Client: The target is a DUF4269 domain-containing protein from Bacteroidota, or possibly one domain of it: MVNESDVASLICAKLASFGAVQVGSFPIAVNVKGSDIDIICTFTNQSSFIGQLETLFAGYHGFYLNTKSIRGENCVVCRFVTESIPVEVFGQTTPIHQQYAWQHLQVEHRLLTLGGVNFRNLVMSFRDRGMKTEQAFAHALHLTGDPYEDLLAMFNEPDHSLKQMIAEI

The starting design is a minibinder of 86 residues: HREAARRLAEDFRRFFREIEEQIGPDSETGRRKLEELRQLFQALSQGLAAALASFSEEELADPTNFFLLRNQFKQYDAAFRLALRR

Structure prediction before any mutation:
């Protein structure tokens, strides 16, 4: 029986030449029932990347592939379903560790590490009530702006600042 | 941190050698499986090397960056192990 972790691992391996790494809620164990598998990639040639995605995944149920421009950079979004699990692959020319999804994951992991089990339980209580990952973290910290921007701003904050934010809950 | 990442790469190489030892040279099914595994191993090794190279020494020393990179290595290891079962 294939589970979410096995599915994600197989997809990342198929895209290893594009630096594939899983992001989102699963790597930091804040996933809930129905969470998507989220994978980011980096590419140098968009047409080659799109062609490879089609070769690998076009036969899957719900296969969707589109391009969009984000701040002048061409991005590729690919979605499909396998083993009843929704998957999203997102690619751009930006190196993996500079992509927003990596930065969100980095911040979220830091917050969970600094806040310990009590903070994790608080985040999970909001996840279980239907909040998206970034919304749950922002709500736990009593942040009132856009959750994605608020968390992204923390990427460059030192640990002592994040620890103070957690202590002020 | 870089030493830990290097050890993960060594673990991949050890697993591949163990599989070659298990698959005898006289099996046609085993030879096809070995070639599939060799191609997968090469792709995974290239991906992991590129990921490791994308970090400066300062970035790699960051415990969260190391955690995330280690998860990528673990996923590639899991994928390789799953390929062995087929």

Where does it sit?

Consultant: Mostly, binder helix 4 lies across two helical patches of the target, one from D6 to A16 and one from W102 to H109, and over the loop at A20 to Q22. All structures and verdicts here are computed, with no measured affinity behind them.

Client: Suppose N71H/A78R goes into the binder. In helix 4, N71 grazes target P27 and A78 grazes target S9. What happens to binding?

Consultant: It is predicted to improve greatly, making this the current lead. H71 packs against P27, while R78 lies along target S5, D6 and S9, hydrogen bonding to S5 and forming a salt bridge with D6. Longer side chains probably close gaps, though the credit can't be divided.

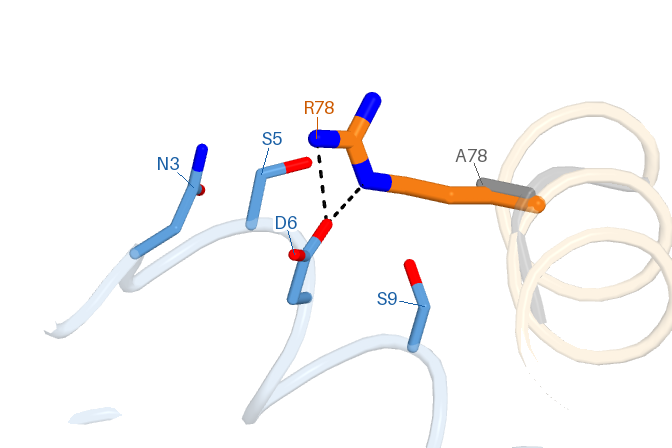
A78R beside target S5, D6 and S9, with the old side chain gray, the new one orange and target residues blue. Throughout, dashed lines are the polar contacts of just the one model drawn; the discussion ignores those that don't recur across predictions.

Client: Is A51Y/Q75V an upgrade? Binder A51, in helix 2, has no steady contact; Q75, in helix 4, touches target S9 and hydrogen bonds to Q22.

Consultant: Yes, a predicted upgrade, and the new lead. Y51 rests on target V21 and hydrogen bonds to W102, linking two parts of the site. V75 gives up the Q22 bonds but packs against S9 and C12. Added nonpolar contact plausibly outweighs that loss.

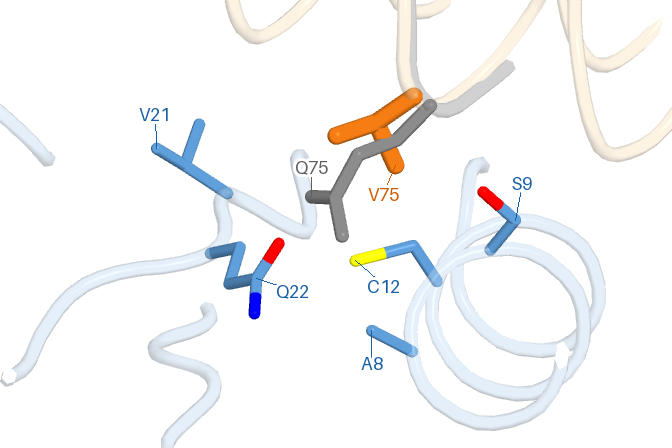
Q75V with target S9, C12, V21 and Q22.

Client: Assume D62Y/H71F. Binder loop residue D62 now only brushes target Q106, and H71 sits against Q22 and P27. Is binding predicted to drop?

Consultant: Yes, sharply, with no reliable bound arrangement. Histidine's polar ring may suit Q22 better than phenylalanine, or tyrosine may disturb the binder loop.

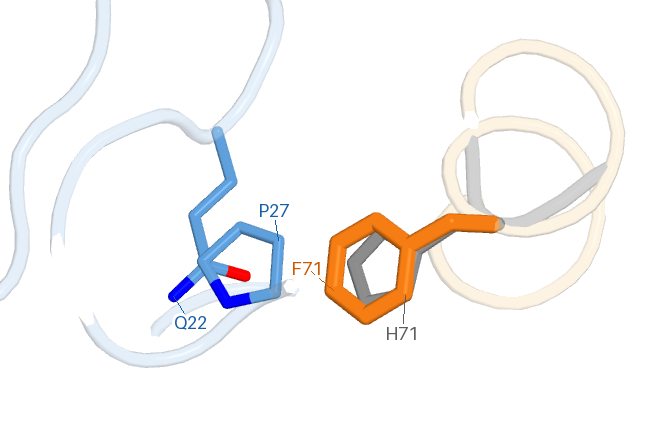
H71F with target Q22 and P27.

Client: Suppose we try Y76W/A79I in helix 4. Y76 covers target C12 and A16 and hydrogen bonds to the A20 backbone; A79 touches S9.

Consultant: Binding would probably weaken greatly, and no convincing complex emerges. Tryptophan lacks the hydroxyl, and both substitutions add bulk where the helices may have little room.

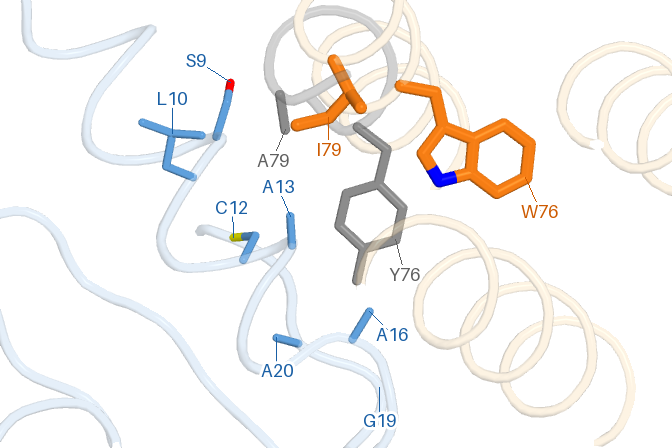
Y76W/A79I with target S9, C12, A16 and A20.

Client: Is E59S/R78Y an upgrade? Binder E59, in helix 3, skims target H97, while R78 lies along S5, D6 and S9 and pairs with D6's charge.

Consultant: No, a large predicted downgrade, with the binder's placement uncertain. Tyrosine cannot form the salt bridge, which makes R78Y the likelier cause.

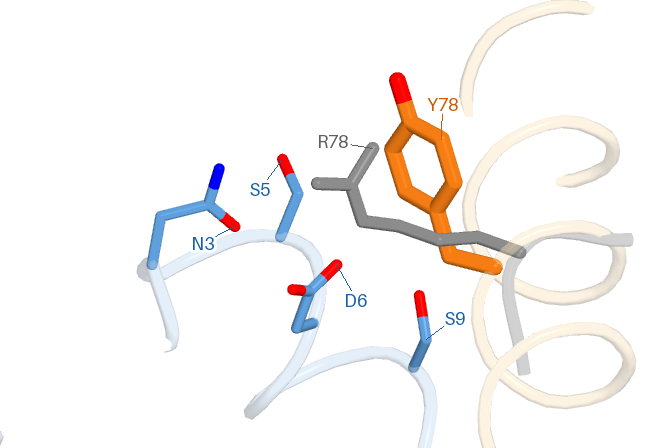
R78Y with target S5, D6 and S9.

Client: Assume L44F/Y76S. Binder L44, in helix 2, rests on target A13, and Y76 spans C12, A16 and A20. Does predicted binding fall?

Consultant: Yes, a long way, leaving no trustworthy pose. Serine is probably too short to replace the ring or reach A20, and phenylalanine may crowd A13.

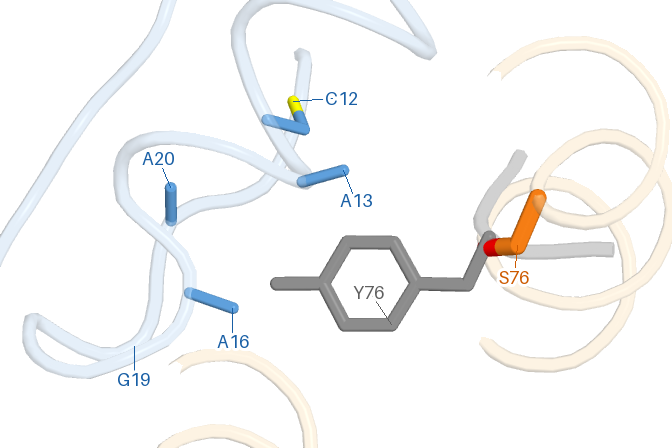
Y76S with target C12, A13, A16 and A20.

Client: Suppose we make Y51V/L82R. Binder Y51 links target V21 and W102; L82, in helix 4, packs against D6 and L10. What then?

Consultant: Binding would likely weaken, so the lead stands. V51 touches target G19 and V21 but loses the W102 hydrogen bond. R82 gains a salt bridge with D6 but leaves L10. The extra charge pair apparently fails to repay those losses.

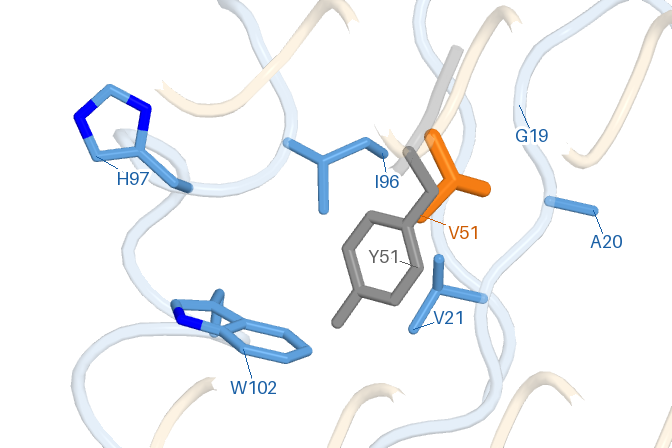
Y51V with target G19, V21 and W102.

Client: Is Y51R/F55L/E59L/R78N an upgrade? Binder Y51 meets target V21 and W102, loop residue F55 meets H97 and W102, E59 skims H97, and R78 pairs with D6.

Consultant: No, it is predicted to be far worse, without a dependable complex. It removes two aromatic rings near W102 and the charge facing D6, any of which could matter.

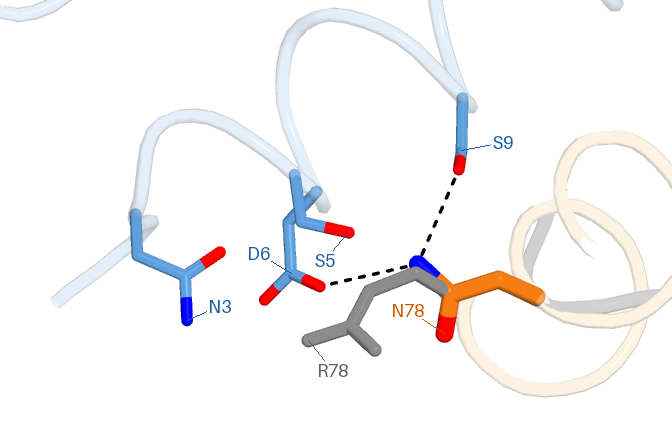
R78N with target S5, D6 and S9.

Client: Assume K33A/E57P/T64D/F67A. Binder K33, in helix 2, and E57, in helix 3, make no lasting contact. In helix 4, T64 touches target Q106 and R110 and hydrogen bonds to H109, which F67 also leans on. Is a drop predicted?

Consultant: Yes, a steep one, and the docking becomes uncertain. Proline could distort helix 3, and alanine removes the ring against H109, but no substitution is isolated.

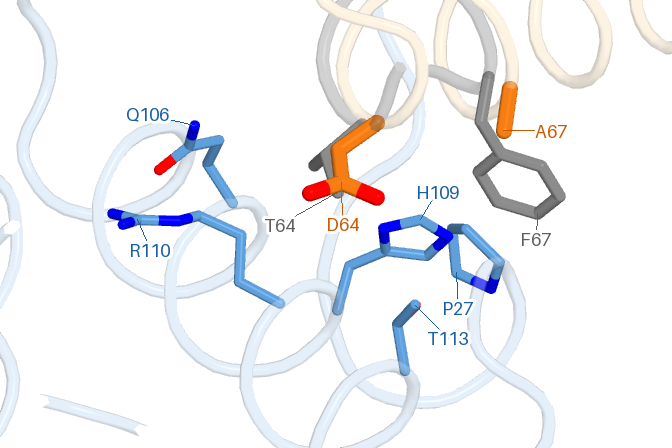
T64D/F67A with target Q106, H109 and R110.

Client: Suppose the mutant is F55W/F67Y/L68A/Y76H. Binder F55 touches target H97 and W102, F67 touches H109, L68 in helix 4 contacts W102, L105 and Q106, and Y76 spans C12, A16 and A20.

Consultant: Expect much weaker binding; no credible pose is found. L68A probably leaves a hydrophobic gap, and the three altered rings may fit poorly.

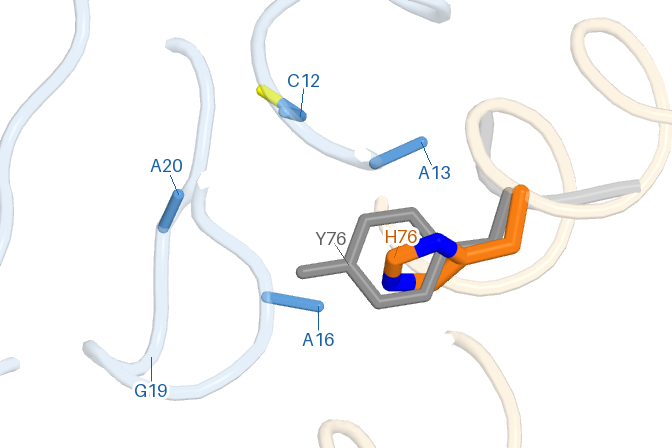
Y76H with target C12, A16 and A20.

Client: Is S54E/Y76N an upgrade? Binder S54, in helix 2, hydrogen bonds to target H97, and Y76 covers C12 and A16 while bonding to A20.

Consultant: No, a large predicted downgrade, again without a reliable complex. Larger, smaller and more polar replacements for Y76 have all fared badly, suggesting that its ring and hydroxyl fit together here. Each came with other substitutions, though, and glutamate may be too long beside H97.

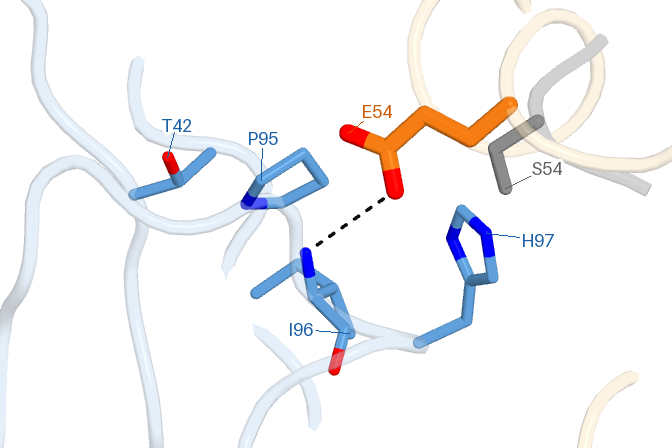
S54E with target I96 and H97.

Client: Assume R17E/T29S/G47A/T64D. Binder R17, in helix 1, and T29, in helix 2, have no steady contact. G47, also in helix 2, grazes target A16, and T64 meets Q106, H109 and R110. Is binding predicted to drop?

Consultant: No, it's predicted to rise, and this becomes the current lead. E17 and S29 stay off the interface. A47 packs against A16, and alanine generally steadies a helix better than glycine. D64 keeps the H109 hydrogen bond and touches Q106 and R110, whose positive charge may offset nearby target D159. Aspartate is tolerated here, so the earlier T64D mutant probably suffered from its other substitutions.

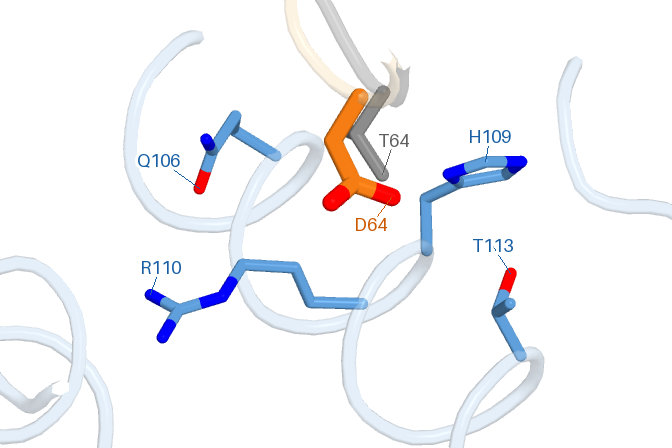
T64D with target Q106, H109 and R110.

Client: Suppose we add D11E/E59F. Binder D11, in helix 1, has no regular contact, and E59 skims target H97. What happens?

Consultant: Binding would probably weaken, so neither is kept. E11 remains off the interface, F59 packs against target W102, and binder D64 shifts its packing from Q106 to H109. These contacts don't clearly explain the decline.

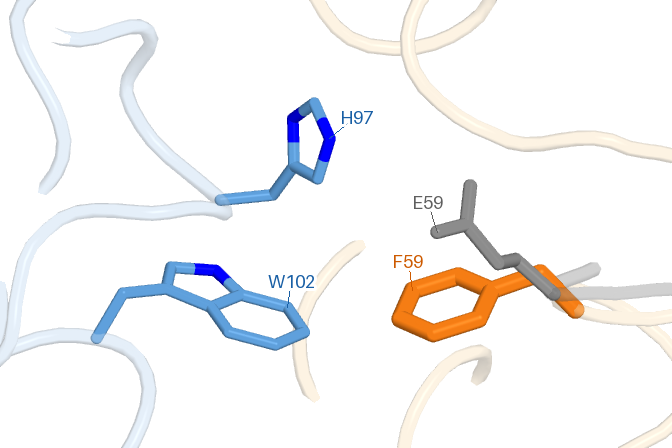
E59F with target H97 and W102.

Client: Is F55Y/L82Y an upgrade? Binder F55 lies against target H97 and W102, and L82 against D6 and L10.

Consultant: No, it's predicted to be much worse, with no convincing pose. Both positions may prefer their original nonpolar shapes: every mutant altering either has lost ground, though none altered one alone.

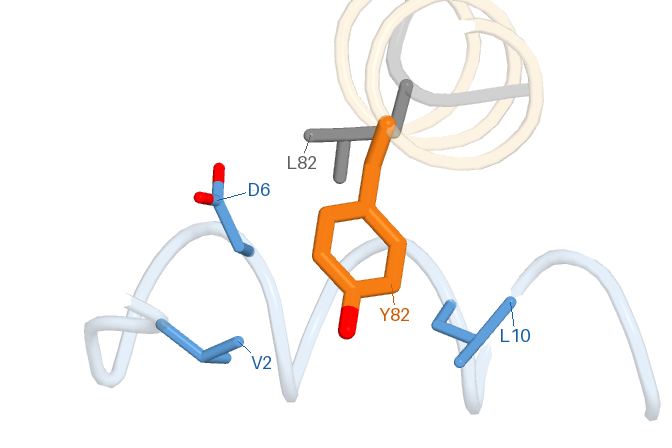
L82Y with target D6 and L10.

Client: Assume K74R/F80L. Both sit in binder helix 4 without steady target contact. Is binding predicted to drop?

Consultant: No, it's predicted to rise, and both are kept. Neither new residue makes steady contact, but binder Y76 gains a hydrogen bond to the target C12 backbone. The helix may settle differently, though the contacts leave the cause unclear.

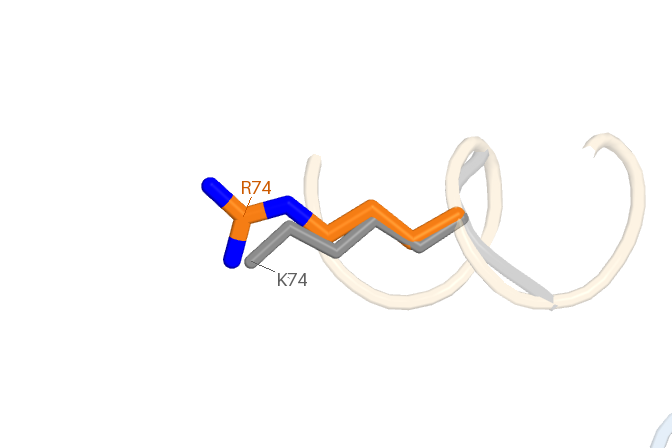
K74R, with no target residue close enough to be drawn.

Client: Which design comes out best overall?

Consultant: That one, carrying R17E/T29S/G47A/A51Y/T64D/N71H/K74R/Q75V/A78R/F80L. It has a confidently modelled interface and far better predicted binding than the start.

Its sequence is: HREAARRLAEDFRRFFEEIEEQIGPDSESGRRKLEELRQLFQALSQALAAYLASFSEEELADPDNFFLLRHQFRVYDRALRLALRR

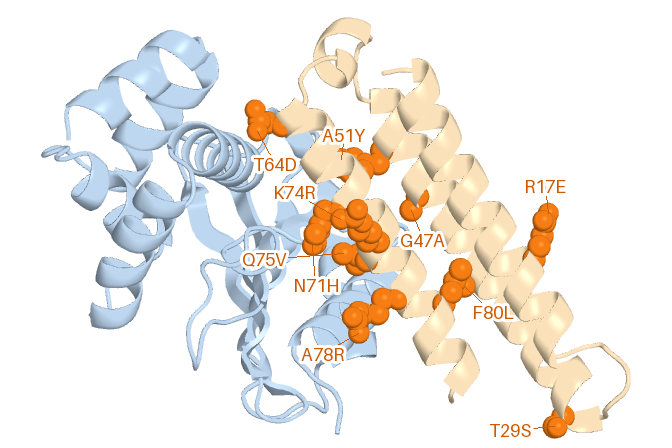
The final complex, with the target pale blue, the binder pale orange and side chains that differ from the start as orange spheres.

Client: So what does this target want from a binder?

Consultant: The predictions favor helix 4 carrying most of the interface. At the target's first helix, they favor binder R78 for the charge of D6, L82 against L10, compact V75 and A79 against S9, and Y76 covering C12 and A16 while bonding to the backbone. Binder L44 and A47 add nonpolar contact with A13 and A16, and H71 offers a polar ring to Q22 and P27.

Around target W102, they favor binder Y51, F55 and L68 for aromatic and hydrophobic contact, with a small S54 beside H97. Target H109 suits a ring at binder position 67 and a short hydrogen-bonding side chain at 64.

They argue against replacing binder Y76, F55 or L82, removing the charge at 78, or losing the tyrosine at 51. Since substitutions always came in groups, these preferences remain inferences, with the most repeated support for keeping Y76.